The target is a TetR family regulatory protein from Amycolatopsis.

Target sequence: MSLPSSGPPARSRSRVASGLPAVTPDGIVDAAMRLTAERGLENWTLRQLASAVDAYPAVIYHHVGDREAVVRAVAERVLAQLPTPDPALGWREWFAELLGGMRTVLRRYPGSARRLALFGPGLKGSDRFITAGTALLTDAGFGEEALMAYNSLLCTASQFVSMEDDRNPVDAEEYYAKLYHYAINRTLDGMAHRLGEILAE

Starting minibinder sequence: SDDDEENHKKIIKFLKKHASKAFNEKGITNLKDALKYVLKAIDESSDSNPALGYVSYFQLMQILMEAFKKYKERKK

Co-folded model of the target and the binder:
Amino acid sequence: MSLPSSGPPARSRSRVASGLPAVTPDGIVDAAMRLTAERGLENWTLRQLASAVDAYPAVIYHHVGDREAVVRAVAERVLAQLPTPDPALGWREWFAELLGGMRTVLRRYPGSARRLALFGPGLKGSDRFITAGTALLTDAGFGEEALMAYNSLLCTASQFVSMEDDRNPVDAEEYYAKLYHYAINRTLDGMAHRLGEILAE
Amino acid sequence: SDDDEENHKKIIKFLKKHASKAFNEKGITNLKDALKYVLKAIDESSDSNPALGYVSYFQLMQILMEAFKKYKERKK
């Protein structure tokens, strides 16, 4: 049974009449952020989201769009919370700062690491990391290897967080944090070694 | 899944077009500037081409590196 889509849903009007805030796009995305934190990005439904904002799914479609549009908005909110390293840092320190803080943010929103790693270039705000990171690598001497190095490093970091999301390891979080930081630091060590080779050529 | 396949084709077509344009039409001669050019094109087109929300780092870097390789080969 489907209802025609016209005017605000009765639930929305009841919220306003009771002194509750009207449903807004930001309010919808805020609720989706909370559902993502509780259940994981891929583990809530549009109906659950609509219920969380005390509305019907048609209200979600009106303000934001389908589930994928909401997921995109959530991913953009998560992206906005990532560390913003000082642009004056050298390449290694810049990535250490970014990646050192990245796991904590991404783990708050299980499933988002995979989306950011795989679909980051299409998300608003992603260019600041991609452009700045690849420019730092290029200018440090990586040259033509800069894009491969950037992609390898970010994919490595995101894969460890994504694996942790899939495991949801309540009793082993300290181990997975140590594993992540070990992998990141050893990858940075390898990049520094490779850079030394390039510069000696 | 049909929509996913169609989106994948649209993304590849877009990325190849703009990577080629960077090296062949815009006078860009290095990967850093080509990346900036294509990222700007993605940002400018994302509202009118929703498939671009699914561009992956892997696809972008692979396509740019291939376009650059072809550019360098033509310069020889």

Every structure and effect on binding here is a computed prediction, presumably a reasonable guess, and not a measurement.

## Mutant 1: D47P

Is the binder predicted to be worse after D47P than the starting design?

Prediction: No, it binds better. The binder's D47, in helix 2, only grazes the target's K124, and proline makes no lasting contact, so the local contacts don't explain the gain. Elsewhere, binder Y57 gains a hydrogen bond to target S126, while helix 2 loses some packing. D47P is kept.

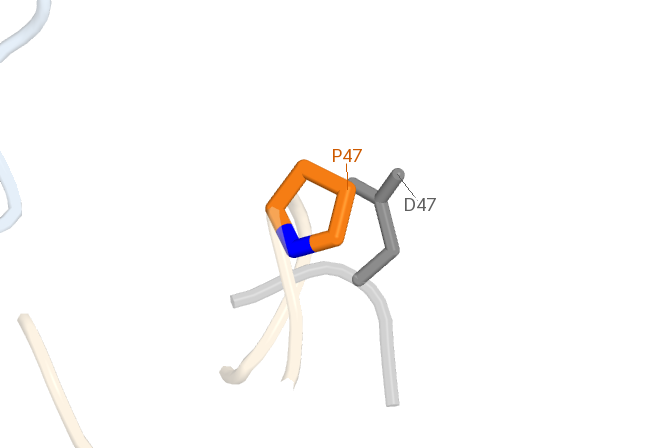
D47P, with the old binder laid onto the new pose, the old side chain gray and the new one orange; target residues, blue in close-ups, are too distant to appear here. In every panel, a dashed line is a polar contact in that particular model; only those that persist from model to model count as bonds in the text.

## Mutant 2: P47D/M61F

What happens to predicted binding if we go with P47D/M61F?

Prediction: It's roughly unchanged. In binder helix 4, M61 rests against the target's I130, L147 and N151, and phenylalanine extends that reach to T134 and Y150. The restored D47 has no steady partner. This mutant is simply the starting design plus M61F, which suggests that the ring helps about as much as the proline does. Neither substitution is kept.

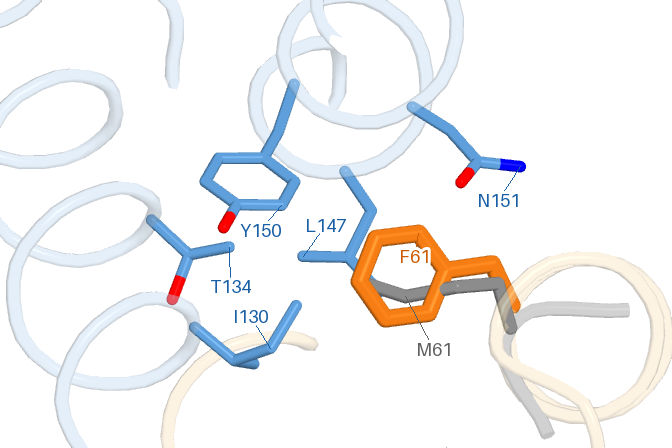
M61F beside target residues I130, T134, L147, Y150 and N151.

## Mutant 3: D43N/M61F

Is the D43N/M61F mutant predicted to bind more strongly than the best design so far?

Prediction: Yes, it appears to. The binder's F61 again covers the wider, largely hydrophobic patch, this time with P47 in place. D43N, in helix 2, removes a negative charge near the target's D127. That may ease repulsion, though its separate effect is untested. Both substitutions carry forward.

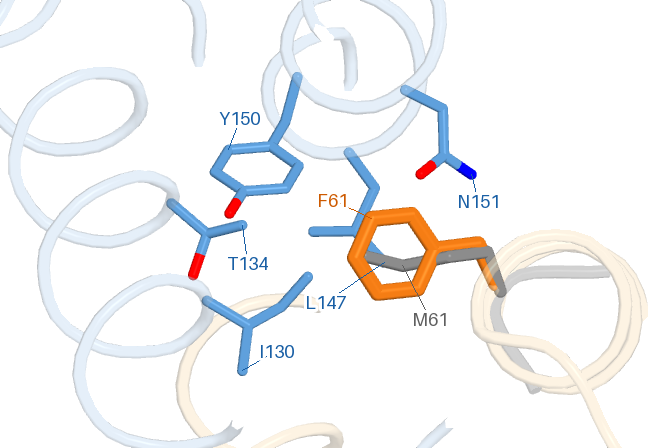
M61F among the target's I130, T134, L147, Y150 and N151.

## Mutant 4: I42F

Is I42F expected to make a worse binder than the best design so far?

Prediction: Yes, it binds worse. I42, in binder helix 2, leans on the target's P121. Phenylalanine touches G122 as well, but a bulky ring may fit poorly so close to the target's backbone. I42 stays.

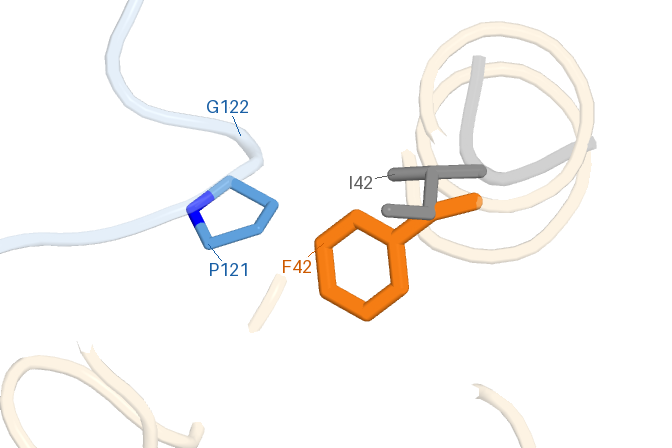
I42F next to target residues P121 and G122.

## Mutant 5: K32V/Y57E

How does modelled binding respond to K32V/Y57E?

Prediction: It gets weaker. In binder helix 2, valine gives up K32's salt bridge to target D139. In helix 4, glutamate loses Y57's contacts with target G120, S126 and I130, and sits against P121 and Y150. Putting a charge in such nonpolar surroundings is probably costly, but either substitution could be responsible. Both are dropped.

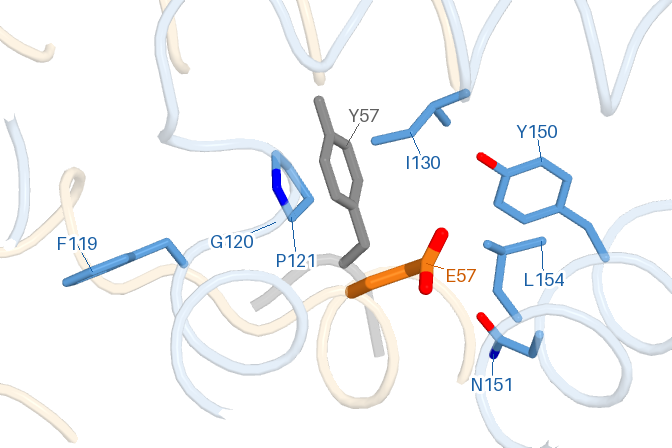
Y57E with nearby target residues, including G120, P121, I130 and Y150.

## Mutant 6: I42W

Is the I42W mutant predicted to hold the target more tightly?

Prediction: No, it appears to bind more weakly. Tryptophan keeps isoleucine's contact with target P121, hydrogen bonds to that residue's backbone and reaches G122. Both aromatic replacements add contacts yet fare worse, suggesting limited room here. The binder keeps I42.

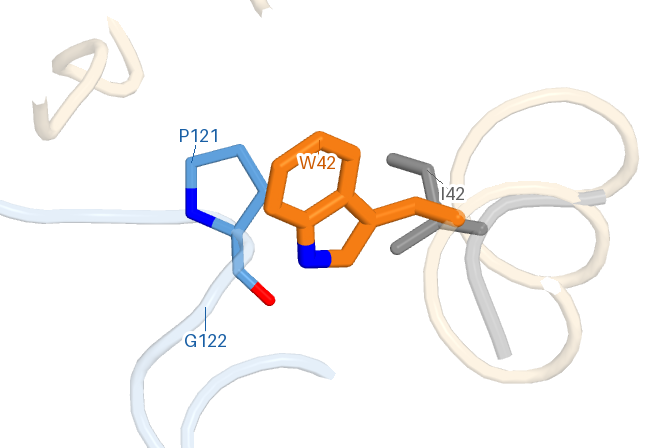
I42W alongside the target's P121 and G122.

## Mutant 7: K32P/N43S/Y57N

Does K32P/N43S/Y57N give a worse predicted binder than the best design so far?

Prediction: Yes, it binds worse. The salt bridge to target D139 disappears again, and serine loses N43's faint contact with target D127. The binder's N57 only skims the target's G120, P121 and I130, where tyrosine nestles. Proline may also strain helix 2. These effects can't be separated, and none of the substitutions is kept.

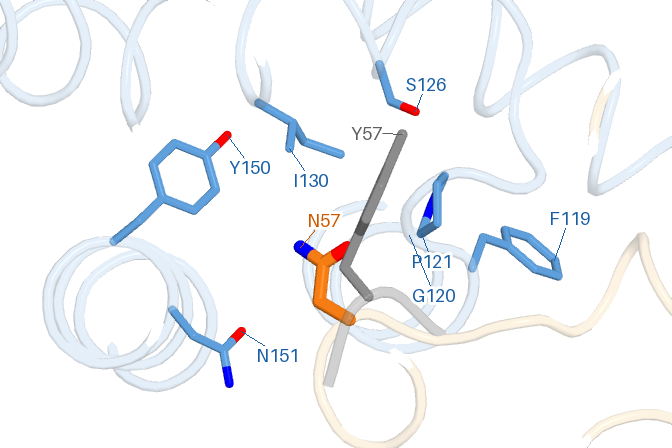
Y57N amid target residues including G120, P121, S126, I130 and Y150.

## Mutant 8: L60I

What does L60I do to predicted binding?

Prediction: Binding gets weaker. At this position in binder helix 4, leucine and isoleucine both touch the target's P121, so the contacts don't explain the loss. Isoleucine branches closer to the backbone, which may suit the helix less well. L60 stays.

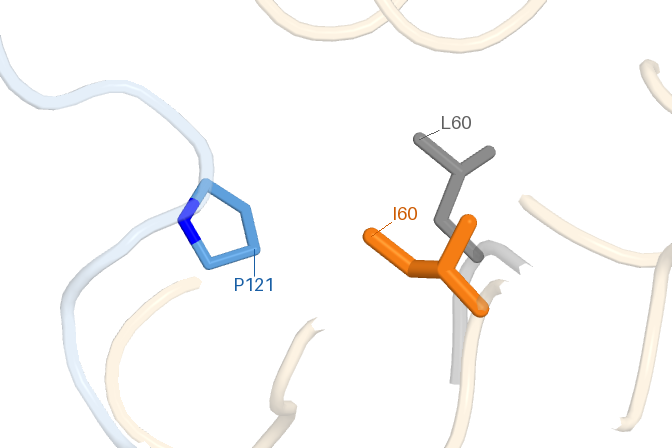
L60I beside target residue P121.

## Mutant 9: V55Y

Is the V55Y mutant expected to bind more strongly?

Prediction: No, it appears to bind far more weakly. V55 lies in the binder loop before helix 4, where its backbone hydrogen bonds to that of target G120. With tyrosine, the binder can't be placed reliably, so there are no new contacts to interpret. The ring may be too large for this close approach. V55 is retained.

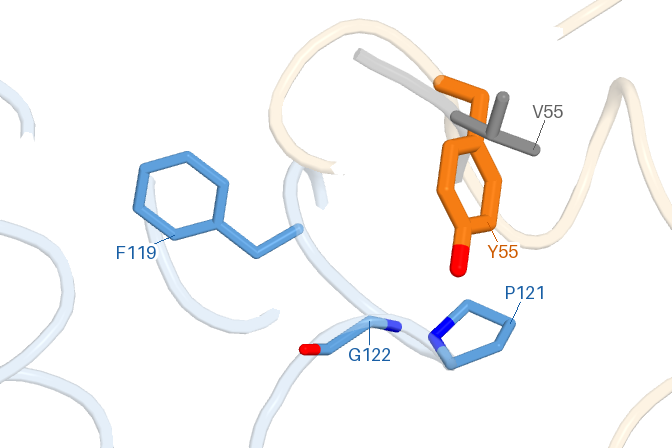
V55Y with target residues F119, P121 and G122.

## Mutant 10: L31K

Is the binder predicted to fall behind the best design so far after L31K?

Prediction: Yes, it binds worse. L31, in binder helix 2, lies against the target's E144 and L147. Lysine keeps both contacts and adds hydrogen bonding to E144, but binder K72 stops packing there. The new bonding may not repay the cost of a charge beside hydrophobic L147. L31 stays.

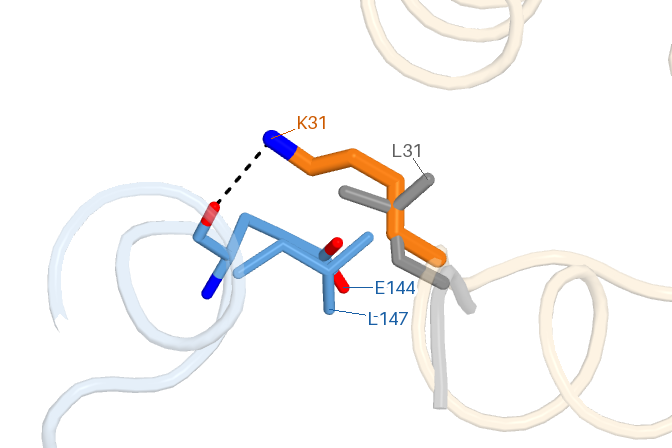
L31K next to the target's E144 and L147.

## Mutant 11: F61W

What happens to computed binding with F61W?

Prediction: It weakens. Tryptophan touches the target's L147 and M148 but loses phenylalanine's contacts with I130, T134, Y150 and N151. The binder's nearby L64 and M65 lose packing too. Phenylalanine seems to fill this site better than methionine, while tryptophan seems too big. F61 remains.

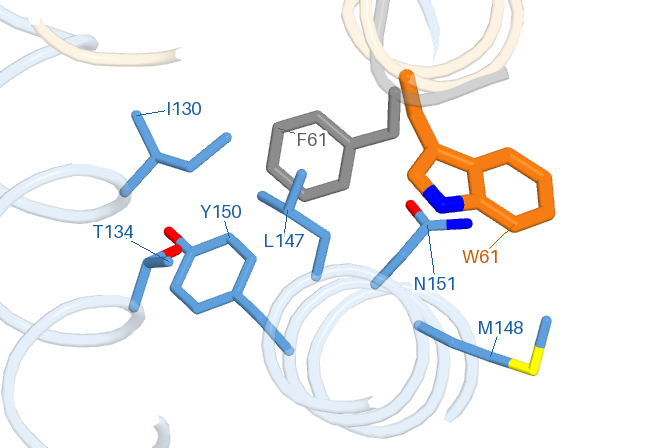
F61W among target residues I130, T134, L147, M148, Y150 and N151.

## Mutant 12: K32A/S48D/K70L

Is K32A/S48D/K70L predicted to strengthen binding?

Prediction: No, binding appears weaker. Alanine loses K32's salt bridge to target D139 and only brushes T138 and L147. Binder positions 48, in helix 2, and 70, in helix 4, make no lasting target contact before or after. That makes K32A the likeliest cause, though it isn't tested alone. All three are discarded.

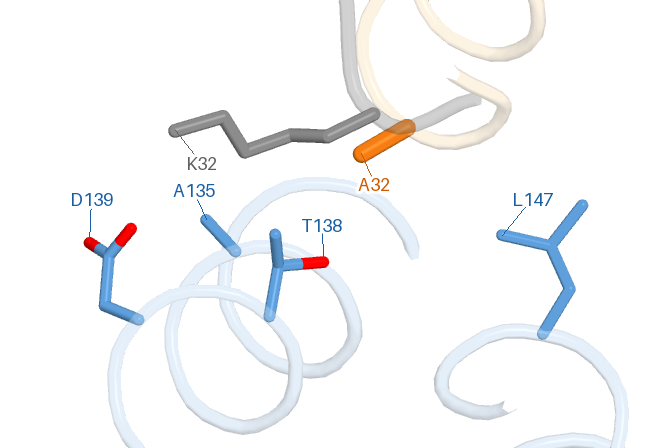
K32A with the target's A135, T138, D139 and L147.

## Mutant 13: S46R

Is the S46R mutant expected to be a worse binder than the best design so far?

Prediction: No, it binds better. S46, in binder helix 2, has no steady partner in the best design so far, whereas the longer arginine hydrogen bonds to the backbone of target G122. Along the same helix, L35 and L39 gain contact with target I130, and K36 with target T131. Together these may outweigh contacts lost at binder I42, V55 and S56. S46R is kept.

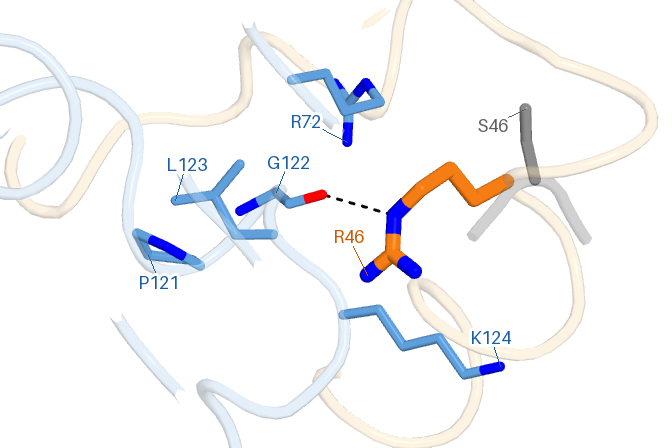
S46R, with the old binder laid onto the new pose, near target R72, P121, G122, L123 and K124.

## Mutant 14: Q59D

How does predicted binding change if we go with Q59D?

Prediction: It improves. Neither side chain at this position in binder helix 4 steadily touches the target, so the effect is presumably indirect. Nearby, binder S56 now meets target F119, and binder Y57 forms a backbone-to-backbone hydrogen bond with target L118. Aspartate often suits the first turn of a helix and may settle this segment. Q59D carries forward.

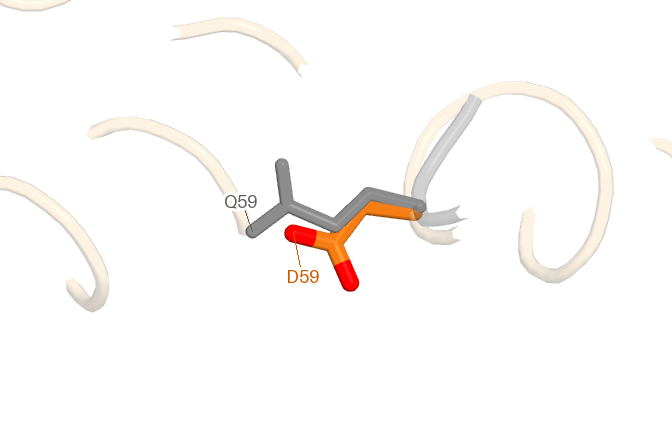
Q59D, with no target residue near enough to draw.

## Mutant 15: K36P/P47D/Y54K

Is the K36P/P47D/Y54K mutant predicted to bind the target more strongly?

Prediction: Yes, it appears to. The binder's D47 now forms a salt bridge with target K124, which neither P47 nor the earlier D47 makes. Proline at binder position 36 retains little of lysine's contact with target T131. In helix 3, K54 still lies against target E68 and F119, but loses tyrosine's hydrogen bond to E68 and approaches the like-charged R115. Binder Y57 and F58 also gain packing against target L154 and C155, respectively. No single substitution can take the credit, and all three are kept.

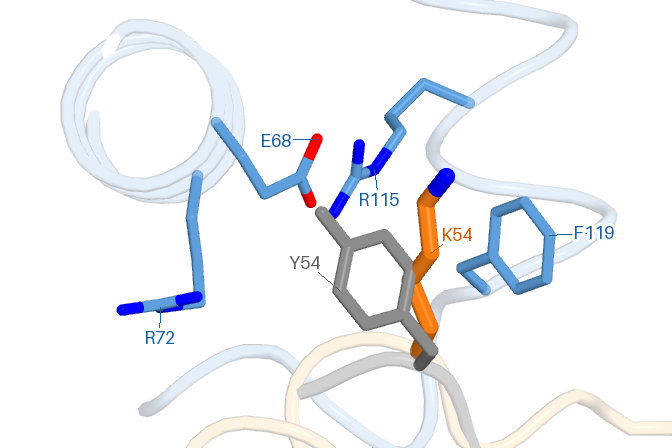
Y54K beside target residues E68, R72, R115 and F119.

## What this target wants

The best design overall is mutant 15, which carries K36P/D43N/S46R/Y54K/Q59D/M61F and is predicted to bind far better than the starting design.

Final sequence: SDDDEENHKKIIKFLKKHASKAFNEKGITNLKDALPYVLKAINESRDSNPALGKVSYFDLFQILMEAFKKYKERKK

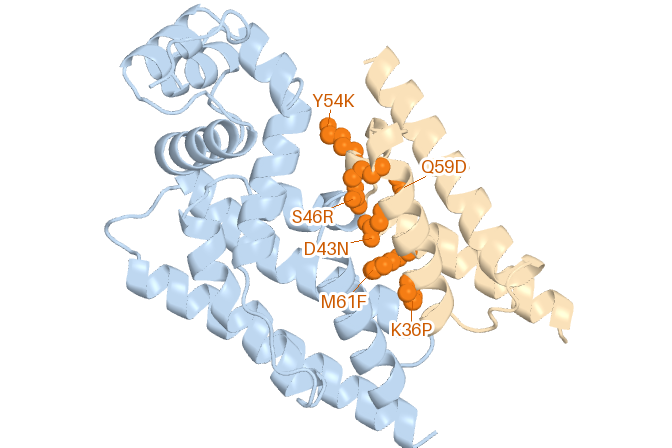
The final complex, with the target pale blue, the binder pale orange and side chains that differ from the start as orange spheres.

The predictions favor a hydrophobic center built on binder helix 4. Tyrosine at 57 lies across the target's P121, I130 and Y150, and phenylalanine at 61 fits against I130, L147, Y150 and N151. The binder's leucines at 31, 35, 39, 60 and 64 pack around them.

At the edges, the favored design pairs binder K32 with target D139, D47 with target K124, and K72 with target E144, although none of these bridges is tested alone. Arginine at 46, which reaches the target's backbone, and aspartate at 59, which seems to act indirectly, each improve predicted binding.

The predictions argue against aromatic bulk at binder position 42, tryptophan at 61, isoleucine at 60, lysine at 31 and, above all, tyrosine at 55. Every mutant that replaces K32 or Y57 also fares worse, though always alongside other substitutions. Extra contacts seem to help only when the side chain's size and polarity suit the site.